# Side-chain swaps in a minibinder against a bromodomain protein

The target was a bromodomain-containing protein from Peronosporaceae.

Target sequence: MPMLPDLHAKCARLHAELSRHSLAWPFLEPVDPVALNVPTYFDVISQPMDLGTMGAKLNAGEYNDPTEYRADLLLMFANAIEFNQDDERVDSVANMARQFQSLALAHWDQIFSEAATADWAVKAQHQAQQRFIQRAKETRVLHRWKKDSFVARLNRDKVDERTRLASSGE

Starting binder: MTPSARLLDRVQRLAEAGDFPELERVVAEARRDPSVKPIVLYRISKIIYDVGGKRLERLSSELVQAAQEAHANR

Backbone model:
Amino acid sequence: MPMLPDLHAKCARLHAELSRHSLAWPFLEPVDPVALNVPTYFDVISQPMDLGTMGAKLNAGEYNDPTEYRADLLLMFANAIEFNQDDERVDSVANMARQFQSLALAHWDQIFSEAATADWAVKAQHQAQQRFIQRAKETRVLHRWKKDSFVARLNRDKVDERTRLASSGE
Amino acid sequence: MTPSARLLDRVQRLAEAGDFPELERVVAEARRDPSVKPIVLYRISKIIYDVGGKRLERLSSELVQAAQEAHANR
Repeated sequence: MPMLPDLHAKCARLHAELSRHSLAWPFLEPVDPVALNVPTYFDVISQPMDLGTMGAKLNAGEYNDPTEYRADLLLMFANAIEFNQDDERVDSVANMARQFQSLALAHWDQIFSEAATADWAVKAQHQAQQRFIQRAKETRVLHRWKKDSFVARLNRDKVDERTRLASSGE
Repeated sequence: MTPSARLLDRVQRLAEAGDFPELERVVAEARRDPSVKPIVLYRISKIIYDVGGKRLERLSSELVQAAQEAHANR
């Protein structure tokens, strides 16, 4: 079902504000591991996300409600923090991501507080809860499988990271 | 290898070799080149920081600032 026009306009407003923000430059397009000499990027980051991709998804109607847009926004920041966490500099992309996430969530709250009683919010909460319950079930099954497999031991850090992100989700 | 990847590789080699005069020249050229994206300048700053330590810390910080300024001027 396509997003209600008013909700789409709010997502588009937020997206435009974020994309022109002075902190946006690390996030404007997908990470290109070849161009940036980071060939292990996809070994660490299983679900890449960026503002350019989010804009294209929004324009193509690929978000069913604003919470799906918000989930991609949080995914983008989490990826940047995870991949760049070893950069100890004050001006690292990890620190920019933390700062920009705080600003983005404040803008989200401002824009969407005006629709606090909307039916989409109730539906989105229910759907997010169902996805969380399903991921928790899948995590328990996968966790048991990992105990019985040498290959799972080699992959445990990647799976555990995805499991932590899913468990700490919205 | 892409032009960005070649630039990053050259920066890595110069930093490891301690050829700081050539490194500074290459960095200055990259900062003037509009085809060099801000994220590539950031990558250069990281290489310089990791290899050069305190000796090159100022140059690394200047590159992050340059990346932000390049974005603001788009």

All structures and binding outcomes here were predicted by a model, and none was measured.

Candidate 1. With A67R/H71N, the binder was a far weaker predicted hit than the starting design, which remained the template for further swaps. In the binder's fourth helix, A67 had rested against target W25, while H71 had touched W25 and S22 and hydrogen-bonded to the H21 backbone. The candidate could not be placed reliably, so crowding by arginine and loss of the ring were only possible explanations.

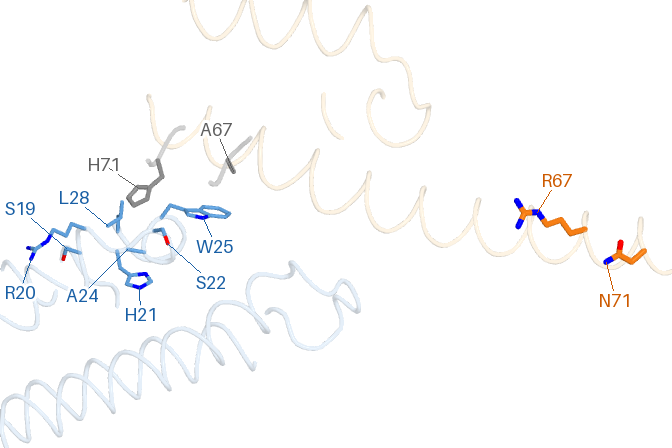
H71N and A67R are laid onto the earlier design's pose near target H21, S22 and W25, with old side chains gray, new ones orange and target residues blue. Throughout, dashed lines are the polar contacts of just the one model drawn; the text goes by what most predictions agree on, which may be fewer bonds.

Candidate 2. L8W/K46N was judged destabilizing for predicted binding. In the first helix, tryptophan kept leucine's contacts with target L36 and N37 and hydrogen-bonded to the A35 backbone, but binder A5 lost its own bond there. In the third helix, the short asparagine scarcely reached target D87 and R89, against which lysine had lain. Either change could have been costly.

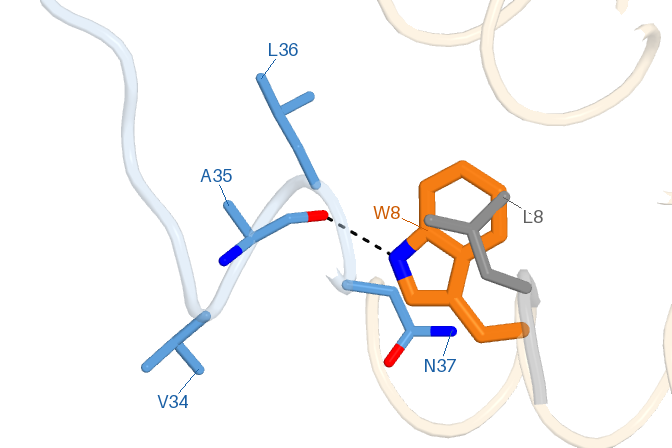
L8W is shown with target V34, A35, L36 and N37.

Candidate 3. The A5P/H71W variant gained predicted affinity and became the template. Tryptophan kept histidine's contacts and added target R20 and L28, suggesting that a broader ring covered this surface better. Proline gave up alanine's backbone hydrogen bonds but nestled against target V34 and A35, while binder S4 and D9 formed bonds to target A35 and N37, respectively. The credit could not be divided between the swaps.

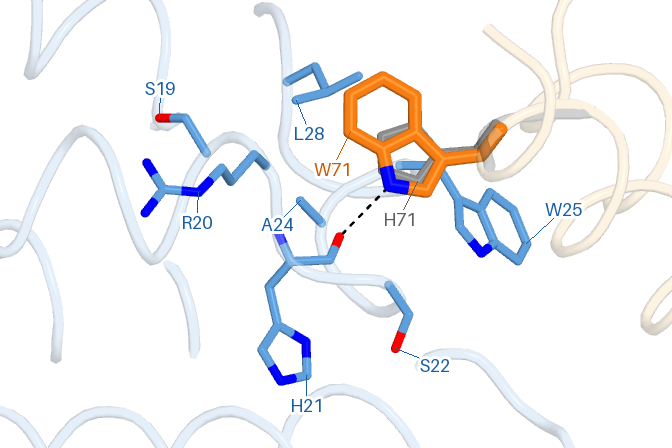
H71W is shown with target R20, H21, S22, W25 and L28.

Candidate 4. For R43F/K46Q, predicted binding was lower. Phenylalanine preserved the third helix's contact with target L36 and V38, but could not replace arginine's hydrogen bonds to the L36 and N37 backbone. Glutamine only grazed target N84, D87 and R89. Removing a positive charge beside acidic D87 may have added to the loss.

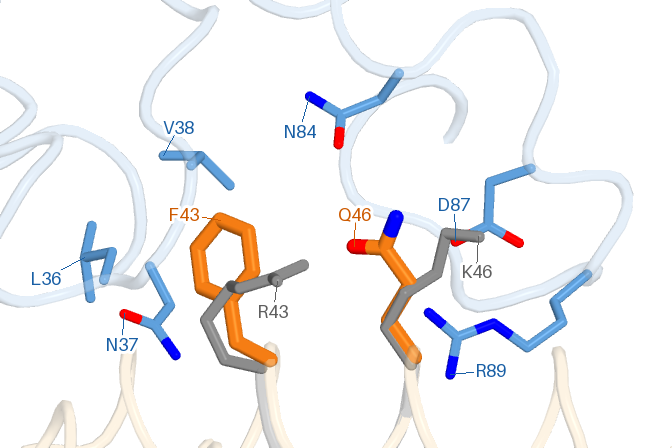
R43F and K46Q are shown with target L36, N37, V38, D87 and R89.

Candidate 5. Following S4T/V64E, modelled affinity decreased sharply. Threonine lost serine's hydrogen bond to the target A35 backbone. In the fourth helix, valine had lain against target D91, and glutamate brought a like charge close to that residue while forming a salt bridge with target R89. Repulsion, the missing bond or both apparently outweighed the new ion pair.

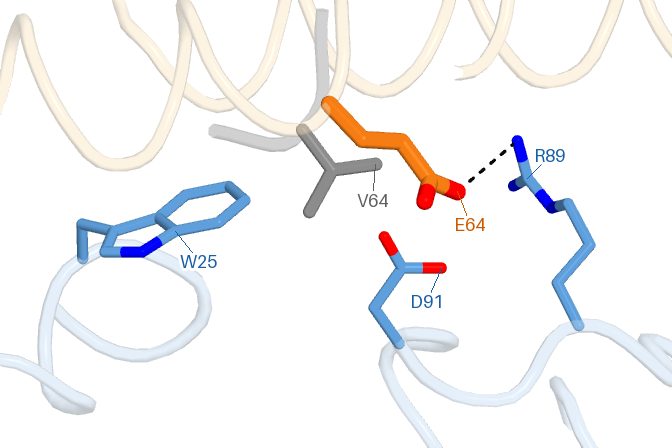
V64E is shown with target W25, R89 and D91.

Candidate 6. The binder with K37N/Y42F was a much weaker predicted hit. Binder K37, in a loop, had formed a salt bridge with target E29 that asparagine could not sustain. In the third helix, phenylalanine kept tyrosine's contacts with target W25, S92 and V93 and added M96, but lost the hydrogen bonds to D87, R89 and the V93 backbone. Binder W71 also lost its bond to target H21. Nonpolar contact seemed a poor substitute for these polar links.

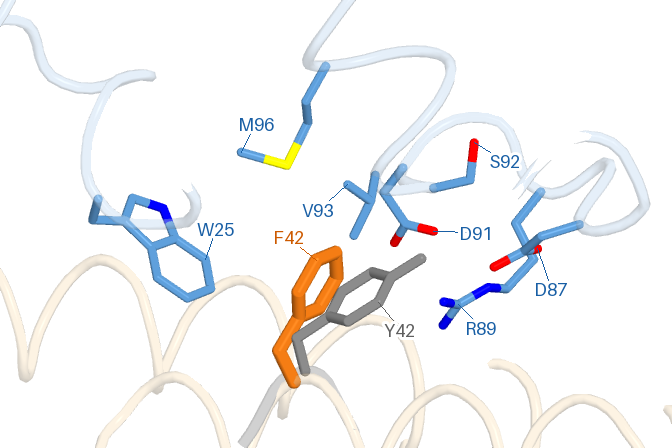
Y42F is shown with target W25, D87, R89, S92, V93 and M96.

Candidate 7. K37Y/P38V was judged strongly destabilizing for predicted binding. The swaps removed the lysine paired with target E29 and the proline that sat against target W25 at the start of the third helix. No dependable pose emerged, leaving the new contacts unknown, although tyrosine had no positive charge to offer E29.

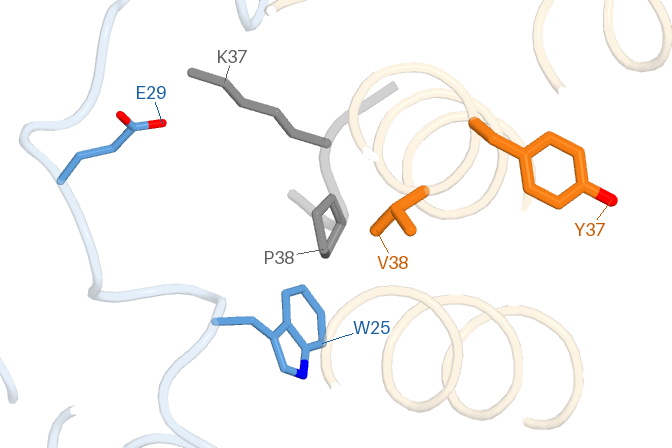
K37Y and P38V are laid onto the earlier design's pose near target W25 and E29.

Candidate 8. The R43W/A67S variant lost much of its predicted affinity. Tryptophan touched target L36 and V38 and reached F83, but arginine's backbone hydrogen bonds vanished, and binder K46 lost contact with target D87. Serine still met target W25, as alanine had. Together with candidate 4, this suggested that position 43 needed hydrogen bonding more than aromatic bulk, though neither candidate tested it alone.

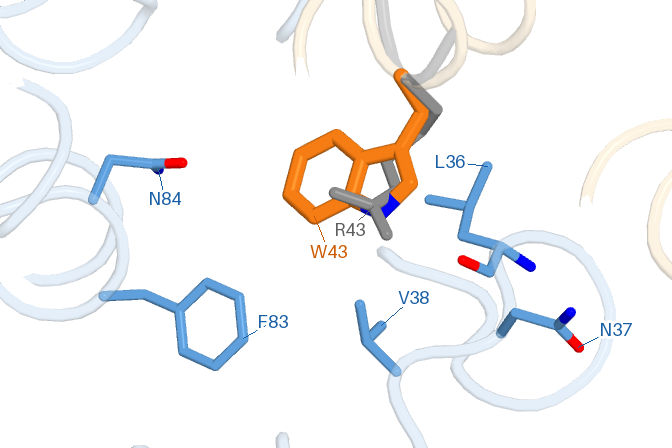
R43W is shown with target L36, N37, V38 and F83.

Candidate 9. For K37A/P38R, predicted binding was far lower. Arginine took over proline's contact with target W25, whereas alanine made no lasting contact with the target. Every replacement of binder K37 had now accompanied a large decline, which implicated the salt bridge to target E29 without isolating it.

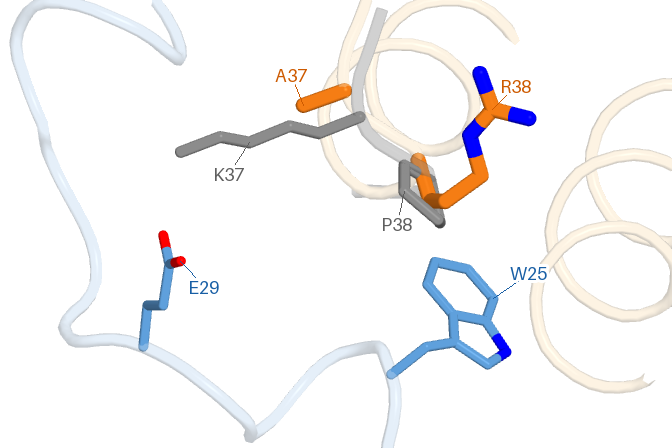
P38R and K37A are shown with target W25 and E29.

Candidate 10. Following D9E/Q68M, modelled affinity was roughly maintained, and the template was unchanged. The longer glutamate lost aspartate's hydrogen bond to target N37. In the fourth helix, methionine settled against target W25 and M96, which glutamine had only brushed. A nonpolar gain may have offset a polar loss, or both may have mattered little.

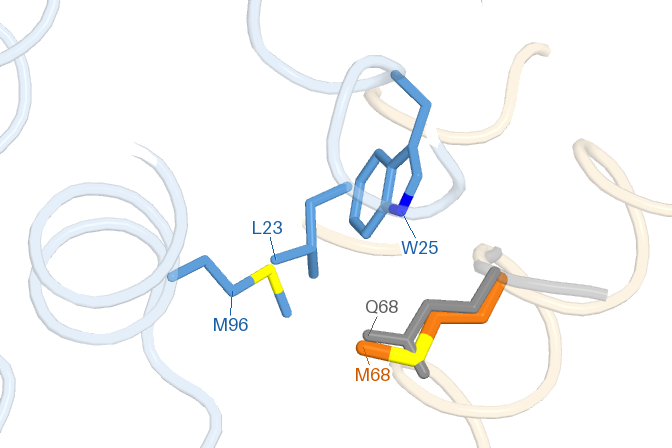
Q68M is shown with target L23, W25 and M96.

Candidate 11. With P38V/K46H, the binder was a far weaker predicted hit. Valine still touched target W25. Histidine retained lysine's contact with target D87 but not R89, and binder W71 lost contact with target R20. As with asparagine and glutamine, a shorter, largely uncharged residue at position 46 seemed to fit less well, but the contacts did not explain the size of the drop.

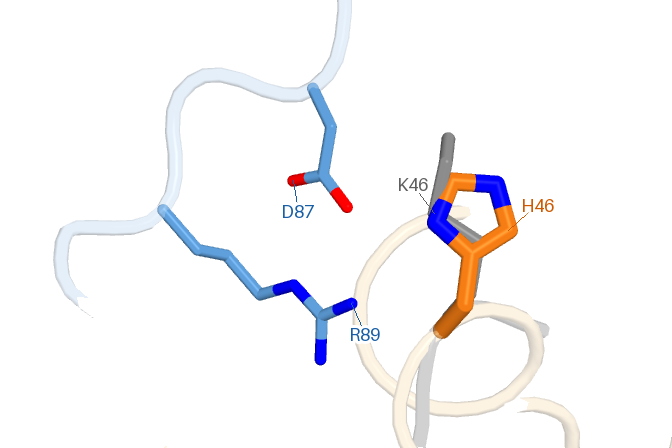
K46H is shown with target D87 and R89.

Candidate 12. P5K/P38E was judged about neutral for predicted binding and was not carried forward. Lysine kept proline's contact with target V34 and traded that with A35 for a hydrogen bond to N37, while binder S4 lost its bond to target A35. Glutamate still lay against target W25. Neither proline therefore appeared indispensable, at least in this combination.

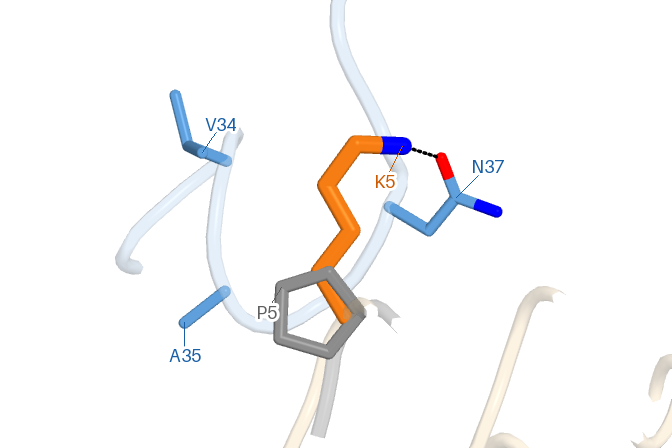
P5K is shown with target V34, A35 and N37.

Candidate 13. The Y49W/Q68F variant gained predicted affinity and became the template. In the third helix, tryptophan kept tyrosine's contact with target R89 but not E88. Phenylalanine fitted against target S22, L23, W25 and M96, covering more of this largely nonpolar patch than glutamine or methionine had. That was a plausible source of the gain, although tryptophan might also have contributed.

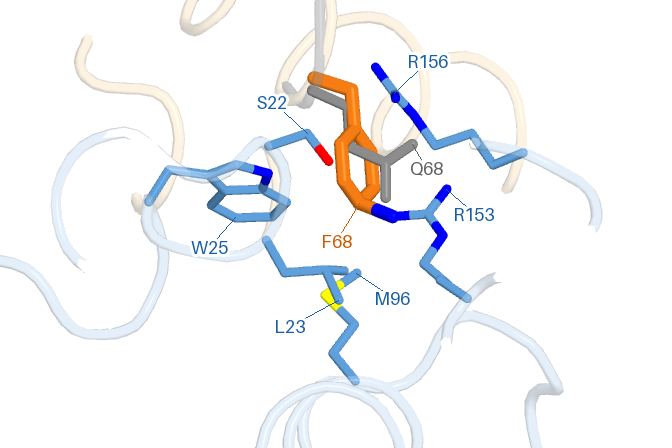
Q68F is shown with target S22, L23, W25 and M96.

Candidate 14. For P38K/S45Q, predicted binding was much lower. In the third helix, proline had touched target W25, and serine had hydrogen-bonded to target R89 through both backbone and side chain. The model found no trustworthy placement for the candidate. The longer glutamine may have disrupted that close arrangement, but lysine could not be excluded as the cause.

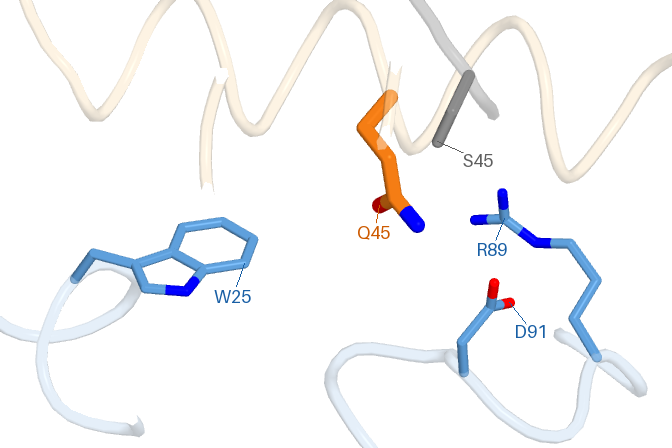
S45Q is laid onto the earlier design's pose near target W25, R89 and D91.

Candidate 15. Following V40Y/W71R, modelled affinity decreased. In the third helix, tyrosine leaned on target A35 and L36, where valine had only skimmed L36. Arginine hydrogen-bonded to the backbone of target S19 and H21 and still touched W25, but gave up tryptophan's contacts with R20, S22 and L28. The new interactions apparently did not make up for the broad ring.

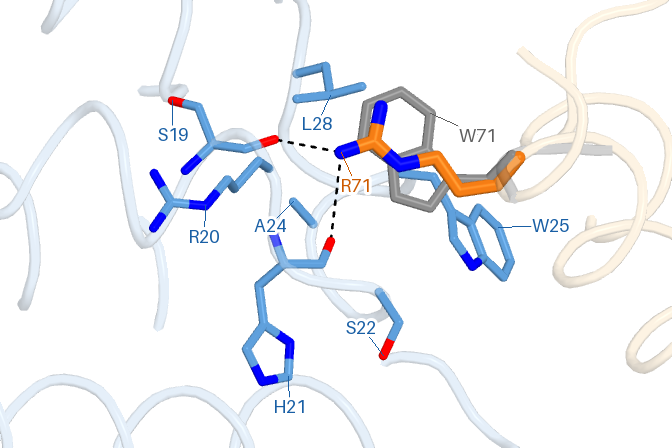
W71R is shown with target S19, R20, H21, S22, W25 and L28.

The best design was candidate 13, which carried A5P/Y49W/Q68F/H71W. It had a confidently modelled interface and was predicted to bind far better than the starting design.

Final binder: MTPSPRLLDRVQRLAEAGDFPELERVVAEARRDPSVKPIVLYRISKIIWDVGGKRLERLSSELVQAAFEAWANR

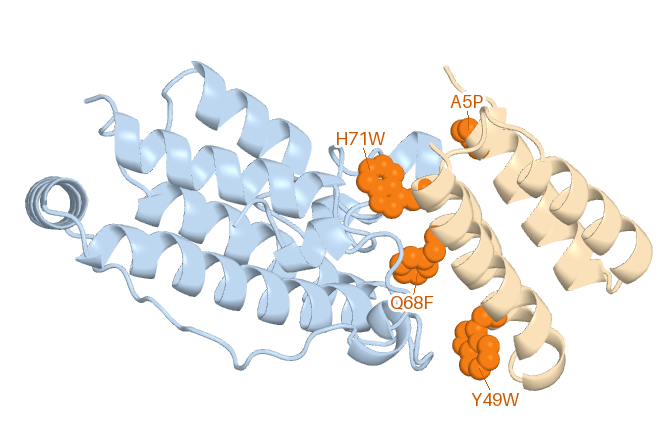
The whole final complex is shown with the target pale blue, the binder pale orange and the side chains that differ from the start as orange spheres.

Because every swap came paired with another, the preferences of single positions remained inferences. The predictions favored broad aromatic cover around target W25, supplied by binder F68 and W71, with a small residue at 67. They also favored keeping the binder's polar anchors: positive K37 for target E29, the Y42 hydroxyl and small S45 in the network around target D87 and R89, long, positive K46 beside D87, and R43 for the backbone of target L36 and N37. Binder P5, L8, I39 and W49 supplied further packing in the best design, and positions 5, 9 and 38 tolerated at least one alternative.

The predictions disfavored trading those anchors for bulk, shrinking the ring at binder position 71, and placing an acid at position 64 beside target D91. The improvements came with added aromatic contact while the main hydrogen bonds and the salt bridge stayed intact.